# Reading an antibody interface, round by round

The target is an organic hydroperoxide resistance transcriptional regulator from Alphaproteobacteria: MDRSLTTDDLLCFSVYAVNHAISRLYRPLLAPLGLTYPQYLVLVALWDRDQRRVNDLGAELQLDSNTLTPLLKRMEAAGLVTRQRNPEDERSLIVTLTAKGRDLQSHAGALTTCVQDAMGEDLDELAALRDRLHALRDRLEQQ

The starting binder is an antibody Fv: VH: QVQLVQSGAEVKKPGASVKVSCKAFGYNFTKDVIHWVRQAPGQGLEWVGWIYPKINMINYAQKFQGRVTMTRDTSISTAYMELSRLRSDDTAVYYCARGPAEDRIGAIWGQGTMVTVSS VL: DIQMTQSPSSVSASVGDRVTIACRASESIGNNLNWYQQRPGKAPQLLIYAASNLASGVPSRFSGSGSGTDFTLTINSLQPEDFATYYCQQYFGPTVTFGGGTKLEIK

Computed backbone of the complex, before any changes:
């Protein structure tokens, strides 16, 4: 008789398991900074380009408003960002780094190096994996 | 047994530097943050900074920025704090402590290193 | 920087008393608050972490409460070994601040 299907046979479970492993990797690294992984991703996006519309930030990070709004409120309460009405469109908010949020960028290099080392292989292989995952994401989003 | 053992007492003149060591025993040195905390005679506790040995991530208290350097040598499980341009009000006991990381417990402190700065 | 204010700065009490020590943060720190005991000539020892959790080996007569900006350390039925100085310490974000300390003296 054929063997029973297990969760290890499912690609979707493999992706799920890697996502959990990444979250566990980041948790102790970010703890001394008082950051969660989603908060860190918001900071990374704002370090690249500050003063972002909430909707544009959500699109970049693949976060809907139900997730992003409470996250930004917690970051504002922590003094990492401010949220202000967009002077060009009163219905939207602009997210801006504070000095505290900006200064955390000095730690990004150490975090990046550690995460790359934990993923093991050379940067070209990691980039190729990223590109394959992006292609899968795009294919699934066409449904 | 988990413990932190610090280098011995130091007497320095104003303008000199001091380097205090903190050697870890009984746990994986890289897993937790090492804090440096000082206490002047008859005074309260004052945080100097922390180092995360695993990734060499460092944060200093603003008061000490520019005068303090924290380093580590993971091969001998040792953290260092160097304070430069010493003045008499730097006279204190300097402690290292194992800070919150995965355990979230600052239960382990070194025995303290007395640094005396006098002419 | 987040400032931590302890009160009182000193308290006299007798063995068996209930003692309460307060700590206030200048801004909300959630539950990111530790309490330490320091006996004369000794390094500090952790009593309470995350505002309310007893550290390993700490007697149950110690308890912590509070969140946000206001925190309390309570010692129920004071013992002779409890005469020491107590410090609160915040760890919200990457910086650390200690309170000024509360000296507990035998009456």
């Amino acid at each position: 008789m054929d063997r029973s299907l297990t969760t290890d046979d499912l690609l979707c479970f493999s992706v799920y398991a890697v996502n959990h492993a990444i979250s566990r990797l980041y948790r102790p690294l970010l703890a001394p900074l008082g950051l969660t992984y989603p908060q860190y991703l918001v900071l990374v996006a704002l370090w690249d380009r500050d003063q972002r519309r909430v909707n544009d930030l959500g699109a970049e990070l693949q976060l809907d408003s139900n997730t992003l709004t409470p996250l930004l409120k917690r970051m504002e309460a922590a003094g990492l960002v401010t949220r202000q009405r967009n002077p060009e469109d009163e219905r939207s908010l602009i997210v801006t780094l504070t000095a505290k949020g900006r200064d955390l960028q000095s730690h990004a290099g150490a975090l990046t190096t550690c995460v790359q080392d934990a993923m093991g292989e050379d940067l070209d292989e990691l980039a190729a994996l990223r590109d394959r995952l992006h292609a899968l994401r795009d294919r699934l989003e066409q449904q | 047994q988990v413990q932190l053992v610090q280098s011995g007492a130091e007497v320095k003149k104003p303008g000199a530097s001091v380097k205090v060591s903190c050697k870890a025993f009984g746990y994986n040195f890289t897993k937790d943050v090492i804090h440096w905390v000082r206490q002047a005679p008859g005074q309260g506790l004052e945080w100097v900074g922390w180092i995360y040995p695993k990734i060499n991530m460092i944060n200093y208290a603003q008061k000490f920025q520019g005068r303090v350097t924290m380093t580590r040598d993971t091969s001998i499980s040792t953290a260092y704090m160097e304070l430069s341009r010493l003045r008499s009000d730097d006279t204190a006991v300097y402690y290292c402590a194992r800070g919150p990381a995965e355990d979230r417990i600052g239960a382990i402190w070194g025995q303290g290193t007395m640094v005396t700065v006098s002419s | 920087d987040i400032q931590m204010t302890q009160s009182p700065s000193s308290v006299s009490a007798s063995v068996g008393d209930r003692v309460t020590i307060a700590c206030r943060a200048s801004e909300s720190i959630g539950n990111n608050l530790n309490w330490y005991q320091q006996r004369p000539g000794k390094a500090p020892q952790l009593l309470i972490y995350a505002a309310s959790n007893l550290a390993s080996g700490v007697p149950s007569r110690f308890s912590g409460s509070g969140s946000g900006t206001d925190f309390t350390l309570t010692i129920n039925s004071l013992q002779p070994e409890d005469f020491a100085t107590y410090y609160c310490q915040q760890y919200f974000g990457p910086t650390v601040t200690f309170g000024g300390g509360t000296k507990l003296e035998i009456k």

Numbering runs sequentially along each chain. Binder residues are marked heavy or light, and unmarked residues belong to the target. Every structure and binding outcome here comes from computation, not measurement.

The site is mostly helical and largely nonpolar. At the start, heavy Val33, heavy Trp50, heavy Tyr52 and heavy Met57 gather around Pro32. Heavy Ile55 lies against Leu29 and Cys114, light Pro94 against Leu33 and Leu104, and light Phe92 against Ala78. Each round is compared with the working design, the best one so far.

## Round 1: heavy Gly106Ala

Does heavy Gly106Ala compromise binding relative to the starting design?

Result: No, predicted binding is about the same, and the mutation is not kept. Neither residue at this CDR-H3 position touches the target consistently. Heavy Ala101 gains packing against Pro32 and heavy Glu102 a salt bridge to Arg27, without a clear benefit.

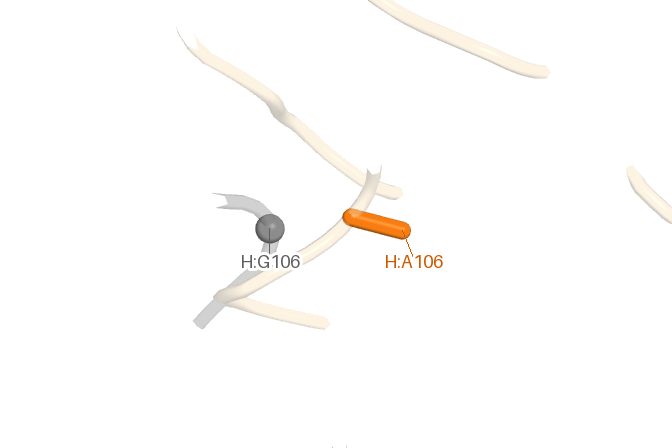
Heavy Gly106Ala, old side chain gray and new orange; target residues, blue in close-ups, are too distant to appear here. Here and below, any dashes link polar atoms that lie close in one sampled model; the discussion ignores those that don't recur across predictions.

## Round 2: heavy Arg104Ser

Up, down or flat: where does binding go after heavy Arg104Ser?

Result: Far down, in the prediction. This CDR-H3 arginine only grazes Ala31, yet with serine the binder cannot be placed reliably. So faint a contact does not explain the loss.

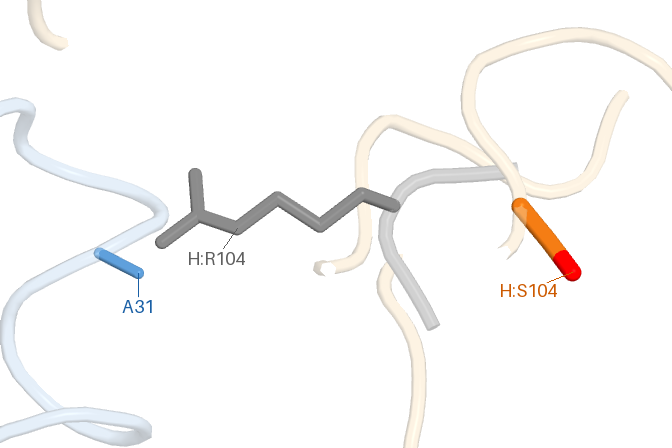
Heavy Arg104Ser beside target Ala31.

## Round 3: heavy Ile55Phe

In your view, does heavy Ile55Phe make the binder stick better?

Result: No, predicted binding is much worse. Isoleucine in CDR-H2 fits against Leu29 and Cys114, while phenylalanine leaves the binding arrangement uncertain. The ring may be too bulky for this space.

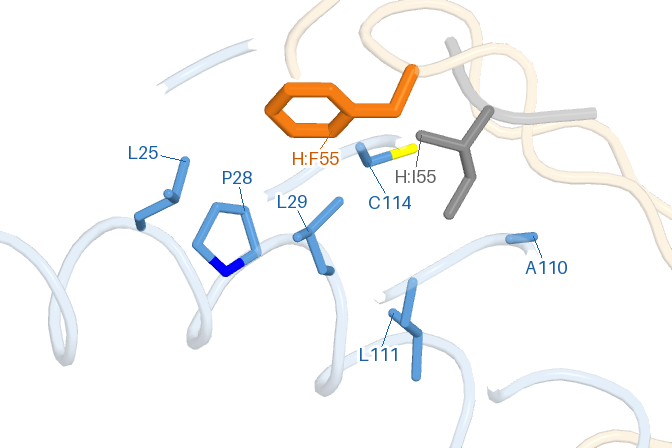
Heavy Ile55Phe among target Leu25, Pro28, Leu29, Ala110, Leu111 and Cys114.

## Round 4: heavy Gly99Ala

Suppose heavy Gly99Ala is present. Is this a poorer binder?

Result: No, it is predicted to be a better one, and it becomes the working design. Neither residue makes lasting target contact, but heavy Ala101 gains packing against Pro28 and heavy Glu102 a salt bridge to Arg27. Alanine is less flexible than glycine and may steady CDR-H3. The same bridge appears in round 1, so it is unlikely to be the whole reason.

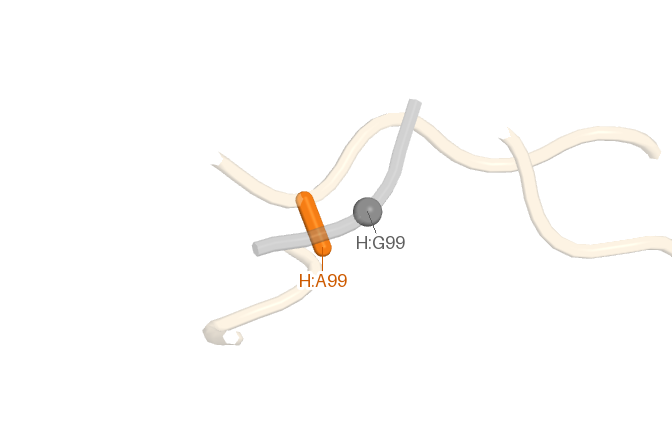
Heavy Gly99Ala, with no target residue near enough to draw.

## Round 5: heavy Tyr52Arg

In what direction, if any, does heavy Tyr52Arg move binding?

Result: Sharply downward, as modelled. The CDR-H2 tyrosine rests on Leu29 and Pro32, and the arginine variant finds no convincing fit. A flexible, charged side chain probably suits this nonpolar patch less than a ring does.

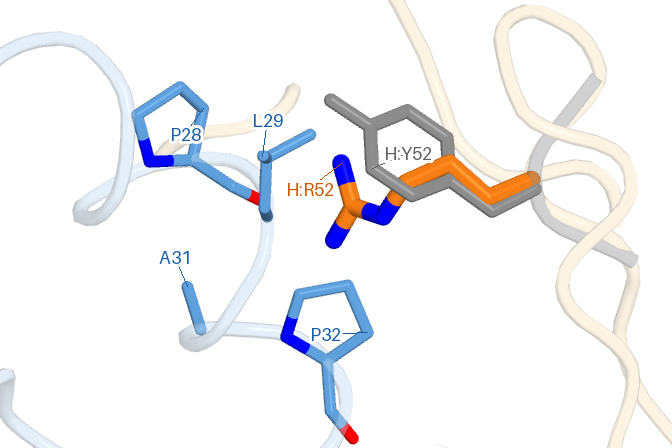
Heavy Tyr52Arg laid onto the earlier pose, with target Pro28, Leu29, Ala31 and Pro32.

## Round 6: heavy Lys54Val, Ile55Leu, Ile58Thr and Ala101Trp

Do these four heavy mutations compromise binding relative to the working design?

Result: Yes, predicted binding suffers badly. Beforehand, heavy Lys54 meets Leu29, heavy Ile55 meets Leu29 and Cys114, heavy Ile58 brushes His107, and heavy Ala101 lies against Pro28 and Pro32. Afterward, no dependable complex emerges. Tryptophan may crowd the prolines, but no single mutation can be blamed.

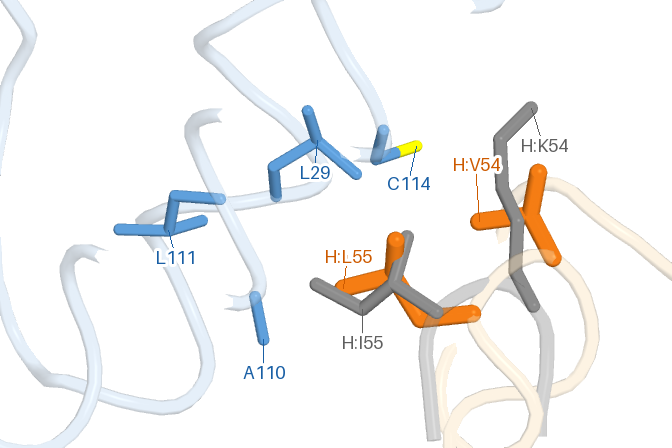
Heavy Ile55Leu and Lys54Val near target Leu29, Ala110, Leu111 and Cys114.

## Round 7: light Val96Tyr

Is binding up, down or flat after light Val96Tyr?

Result: Up, by prediction, and the mutation joins the working design. Valine in CDR-L3 has no stable contact, whereas tyrosine presses against Pro32 and hydrogen-bonds to its backbone. The longer side chain seems to close a gap, offering a ring for packing and a hydroxyl for bonding.

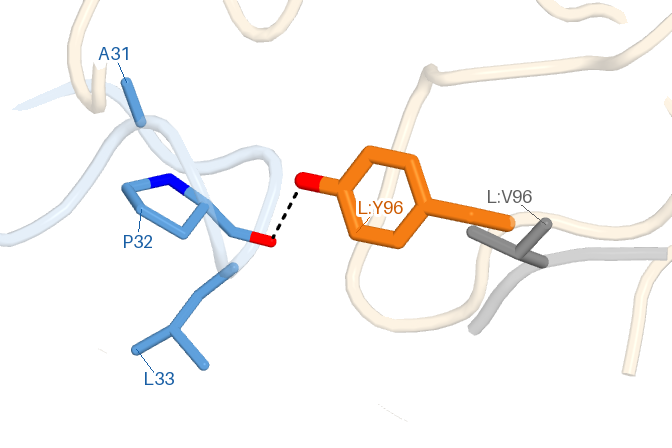
Light Val96Tyr with target Ala31, Pro32 and Leu33.

## Round 8: heavy Arg104Val

What do you think: does heavy Arg104Val tighten the binder's hold?

Result: No, computed binding is far weaker. In the working design, the arginine now lies along Ala31 and Pro32. Valine holds neither, and light Tyr96 loses both its hydrogen bond and its packing. Arginine may therefore also help position that tyrosine.

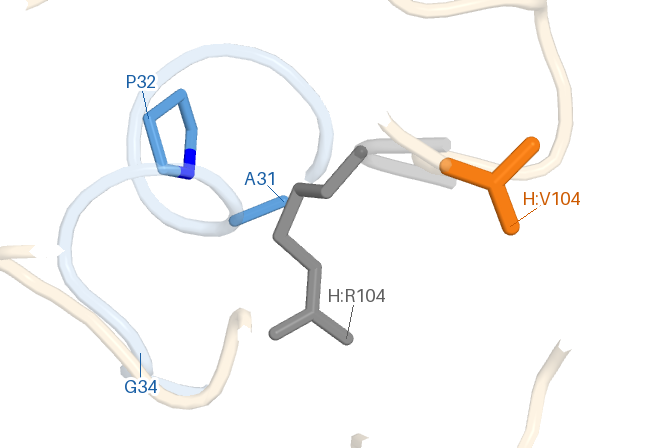
Heavy Arg104Val with target Ala31, Pro32 and Gly34.

## Round 9: heavy Ile55Pro

Imagine heavy Ile55Pro in place. Does the binder become poorer?

Result: No, it is predicted to be about as good, so the working design stands. Proline keeps the contacts with Leu29 and Cys114. Heavy Tyr52 gains packing and a backbone hydrogen bond at Pro28, and heavy Lys54 reaches Cys114. However, light Tyr96 loses its packing against Pro32, perhaps cancelling those gains.

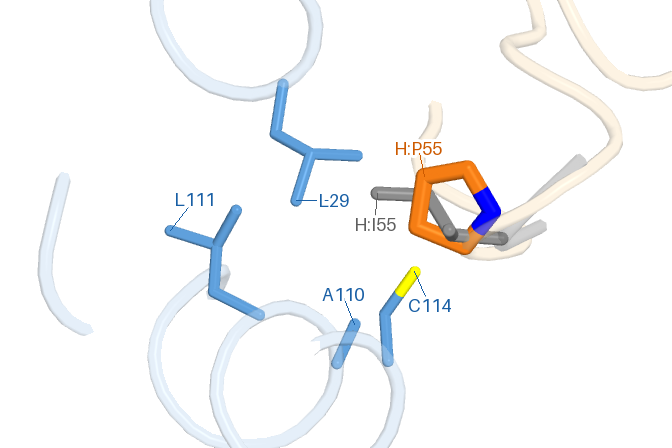
Heavy Ile55Pro with target Leu29, Ala110, Leu111 and Cys114.

## Round 10: heavy Tyr52Ser, Ile55Val and Arg104Tyr; light Gly93Arg

Which way, if any, do these four mutations move binding?

Result: Steeply downward, in the model. The original heavy residues together cover Leu29, Ala31, Pro32 and Cys114, while light Gly93 skims Pro32, Leu33, Gly34 and Lys100. The variant has no trustworthy placement. Lost packing and crowding by the new arginine are both plausible, but this round cannot separate them.

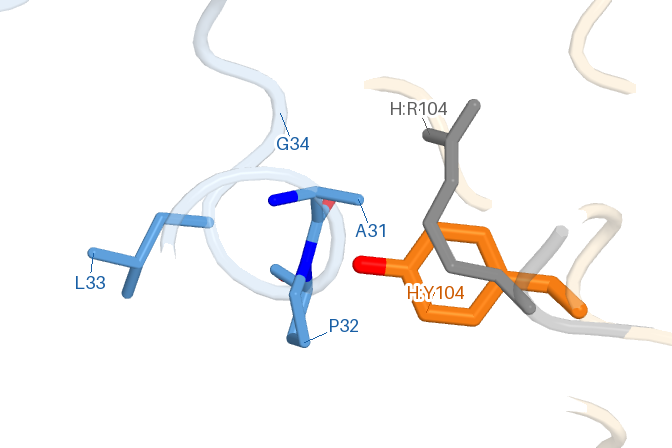
Heavy Arg104Tyr laid onto the earlier pose, with target Ala31, Pro32, Leu33 and Gly34.

## Round 11: heavy Arg104Tyr

Does heavy Arg104Tyr alone compromise binding?

Result: Yes, severely, according to the prediction. Tyrosine fails to keep arginine's contacts with Ala31 and Pro32, and light Tyr96 loses its packing there. Bulk alone apparently cannot replace arginine.

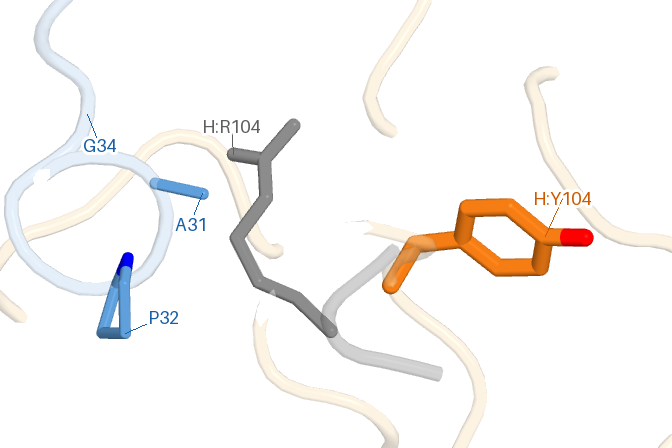
Heavy Arg104Tyr with target Ala31, Pro32 and Gly34.

## Round 12: heavy Arg104Ala

Up, down or flat: binding after heavy Arg104Ala?

Result: Predicted binding is down. Alanine gives up Ala31 and Pro32, and light Tyr96 loses both interactions with Pro32, again suggesting that arginine supports it. The contacts do not explain why the loss is milder than with valine.

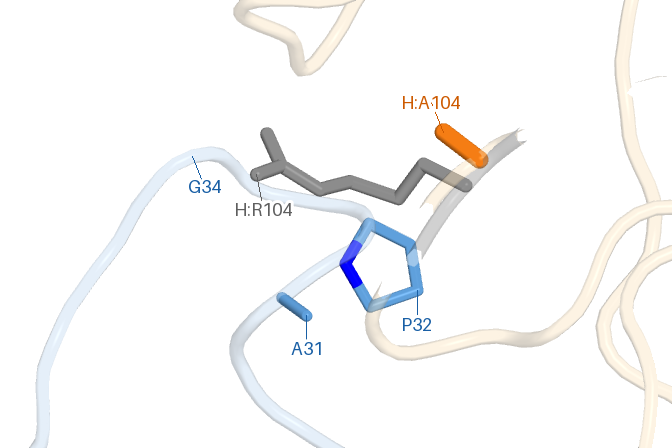
Heavy Arg104Ala with target Ala31, Pro32 and Gly34.

## Round 13: heavy Glu102Asp

Would you say heavy Glu102Asp makes the binder stick better?

Result: No, modelled binding worsens. Aspartate keeps the Arg27 salt bridge and the Pro28 contact but loses packing against Arg27. Light Tyr96 also loses its packing, although heavy Arg104 gains a hydrogen bond to the Ala31 backbone. With charge unchanged, glutamate's extra length probably matters.

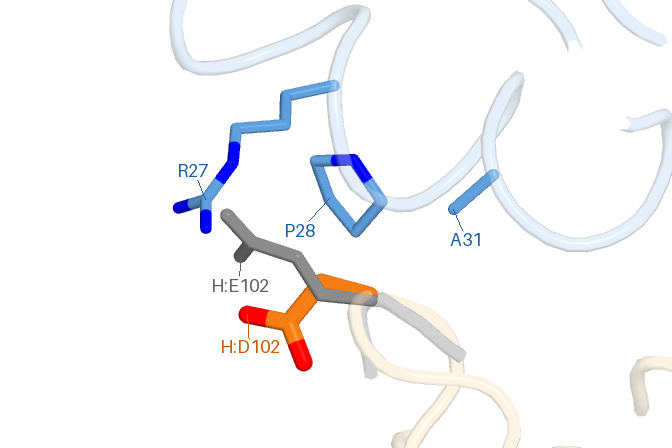
Heavy Glu102Asp with target Arg27, Pro28 and Ala31.

## Round 14: heavy Trp50Lys, Met57Gln and Glu102Trp; light Pro94Asn

Suppose all four mutations are present. Is the binder poorer?

Result: Yes, it is predicted to be far poorer. Before the change, heavy Trp50, heavy Met57 and light Pro94 surround Leu33, and heavy Glu102 pairs with Arg27. Afterward, the binder's position is unresolved. Polar groups on a nonpolar patch and the lost charge pair may both contribute.

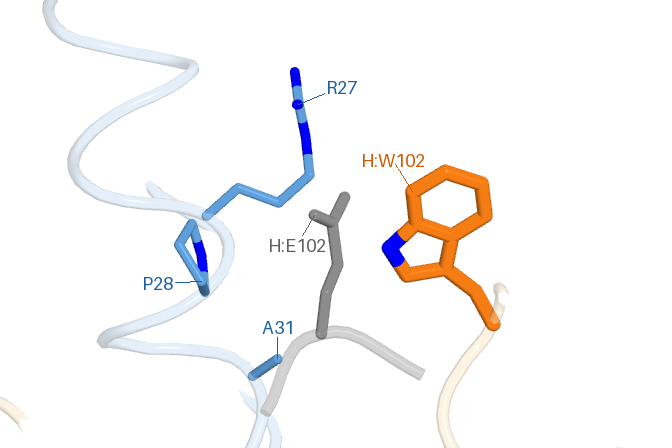
Heavy Glu102Trp laid onto the earlier pose, with target Arg27, Pro28 and Ala31.

## Round 15: heavy Thr30Leu, Ile55Pro and Asp103Glu; light Phe92Glu

In what direction, if any, does this set move binding?

Result: Upward, as computed, and all four enter the working design. Heavy positions 30 and 103 make no persistent contact before or after. Light Glu92 gives up phenylalanine's contact with Ala78 and only brushes Gly34. Heavy Pro55 keeps Leu29 and Cys114, and the round 9 gains at heavy Tyr52 and heavy Lys54 return, now with light Tyr96 packing intact. That may explain the improvement, but proline alone changes little, so the credit belongs to the set.

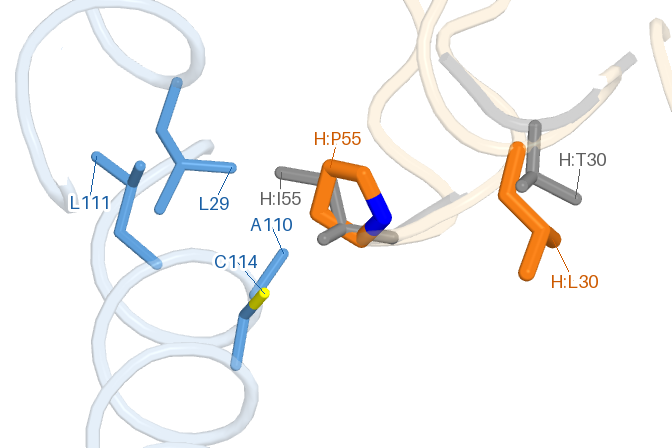
Heavy Ile55Pro and Thr30Leu with target Leu29, Ala110, Leu111 and Cys114.

## Round 16: heavy Pro55Ile and Arg104Gln; light Glu92Ala and Tyr96Val

Do these four mutations compromise binding?

Result: Yes, the predicted loss is large. Heavy Ile55 still meets Leu29 and Cys114, and light Ala92 skims Leu33 and Gly34. Heavy Gln104 and light Val96, however, lose hold of the target. Heavy Tyr52 loses its Pro28 hydrogen bond and Pro32 packing, and heavy Lys54 leaves Cys114. Uncovering Pro32 probably hurts, though each mutation's share is unknown.

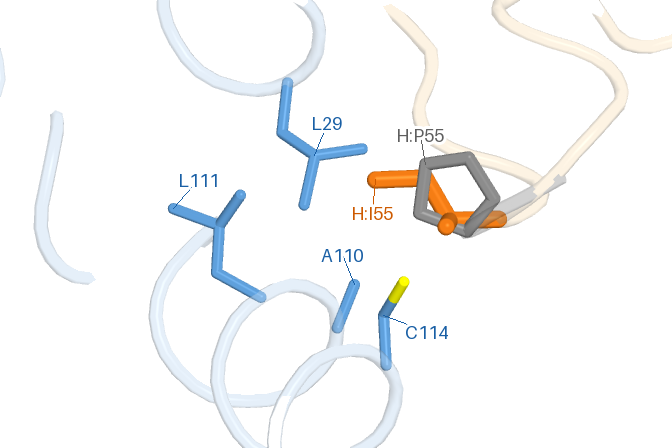
Heavy Pro55Ile with target Leu29, Ala110, Leu111 and Cys114.

## Round 17: heavy Ile58Gln

After heavy Ile58Gln, is binding up, down or flat?

Result: Roughly flat, by prediction, and the working design stays. Both residues only graze His107, which may be why this CDR-H2 position tolerates a polar side chain.

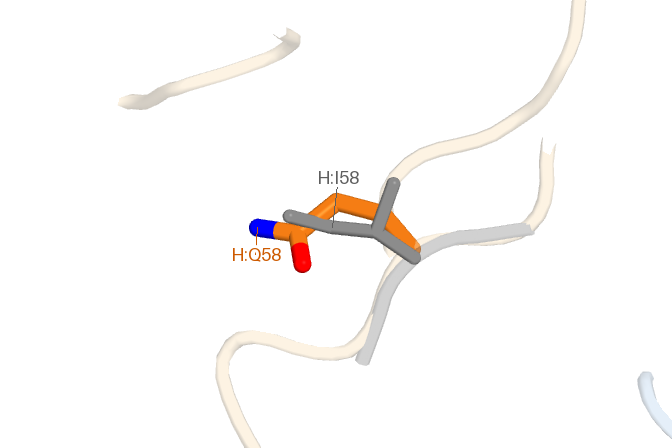
Heavy Ile58Gln, with no target residue near enough to draw.

## What does this target want?

The best design carries heavy Thr30Leu, Ile55Pro, Gly99Ala and Asp103Glu, with light Phe92Glu and Val96Tyr. Its interface is confidently modelled, and it is predicted to bind far better than the start.

Its sequence is: VH: QVQLVQSGAEVKKPGASVKVSCKAFGYNFLKDVIHWVRQAPGQGLEWVGWIYPKPNMINYAQKFQGRVTMTRDTSISTAYMELSRLRSDDTAVYYCARAPAEERIGAIWGQGTMVTVSS VL: DIQMTQSPSSVSASVGDRVTIACRASESIGNNLNWYQQRPGKAPQLLIYAASNLASGVPSRFSGSGSGTDFTLTINSLQPEDFATYYCQQYEGPTYTFGGGTKLEIK

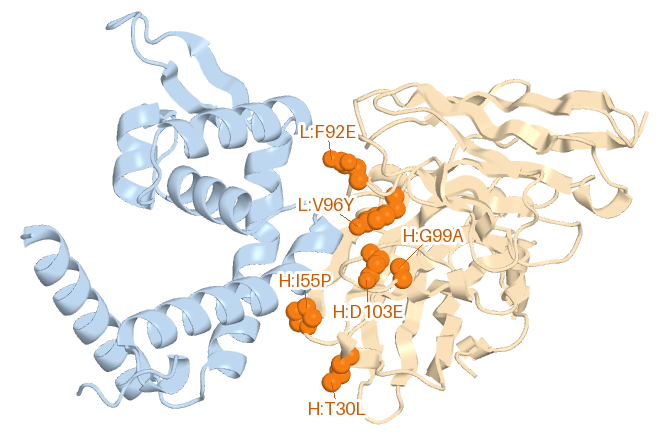
The final complex, target pale blue and binder pale orange, with side chains that differ from the start as orange spheres.

The predictions favor enclosing Pro32 with aromatic rings: heavy Trp50, heavy Tyr52 and light Tyr96, with the tyrosines also hydrogen-bonding to target backbone. They favor arginine at heavy 104 over every replacement tried, and glutamate over aspartate at heavy 102, opposite Arg27. Heavy 55 suits proline or isoleucine against Leu29 and Cys114, while nonpolar heavy Met57 and light Pro94 cover Leu33. Alanine at heavy 99 appears to help indirectly.

The same predictions argue against a bulky ring at heavy 55, arginine at heavy 52 and, less certainly, polar replacements around Leu33.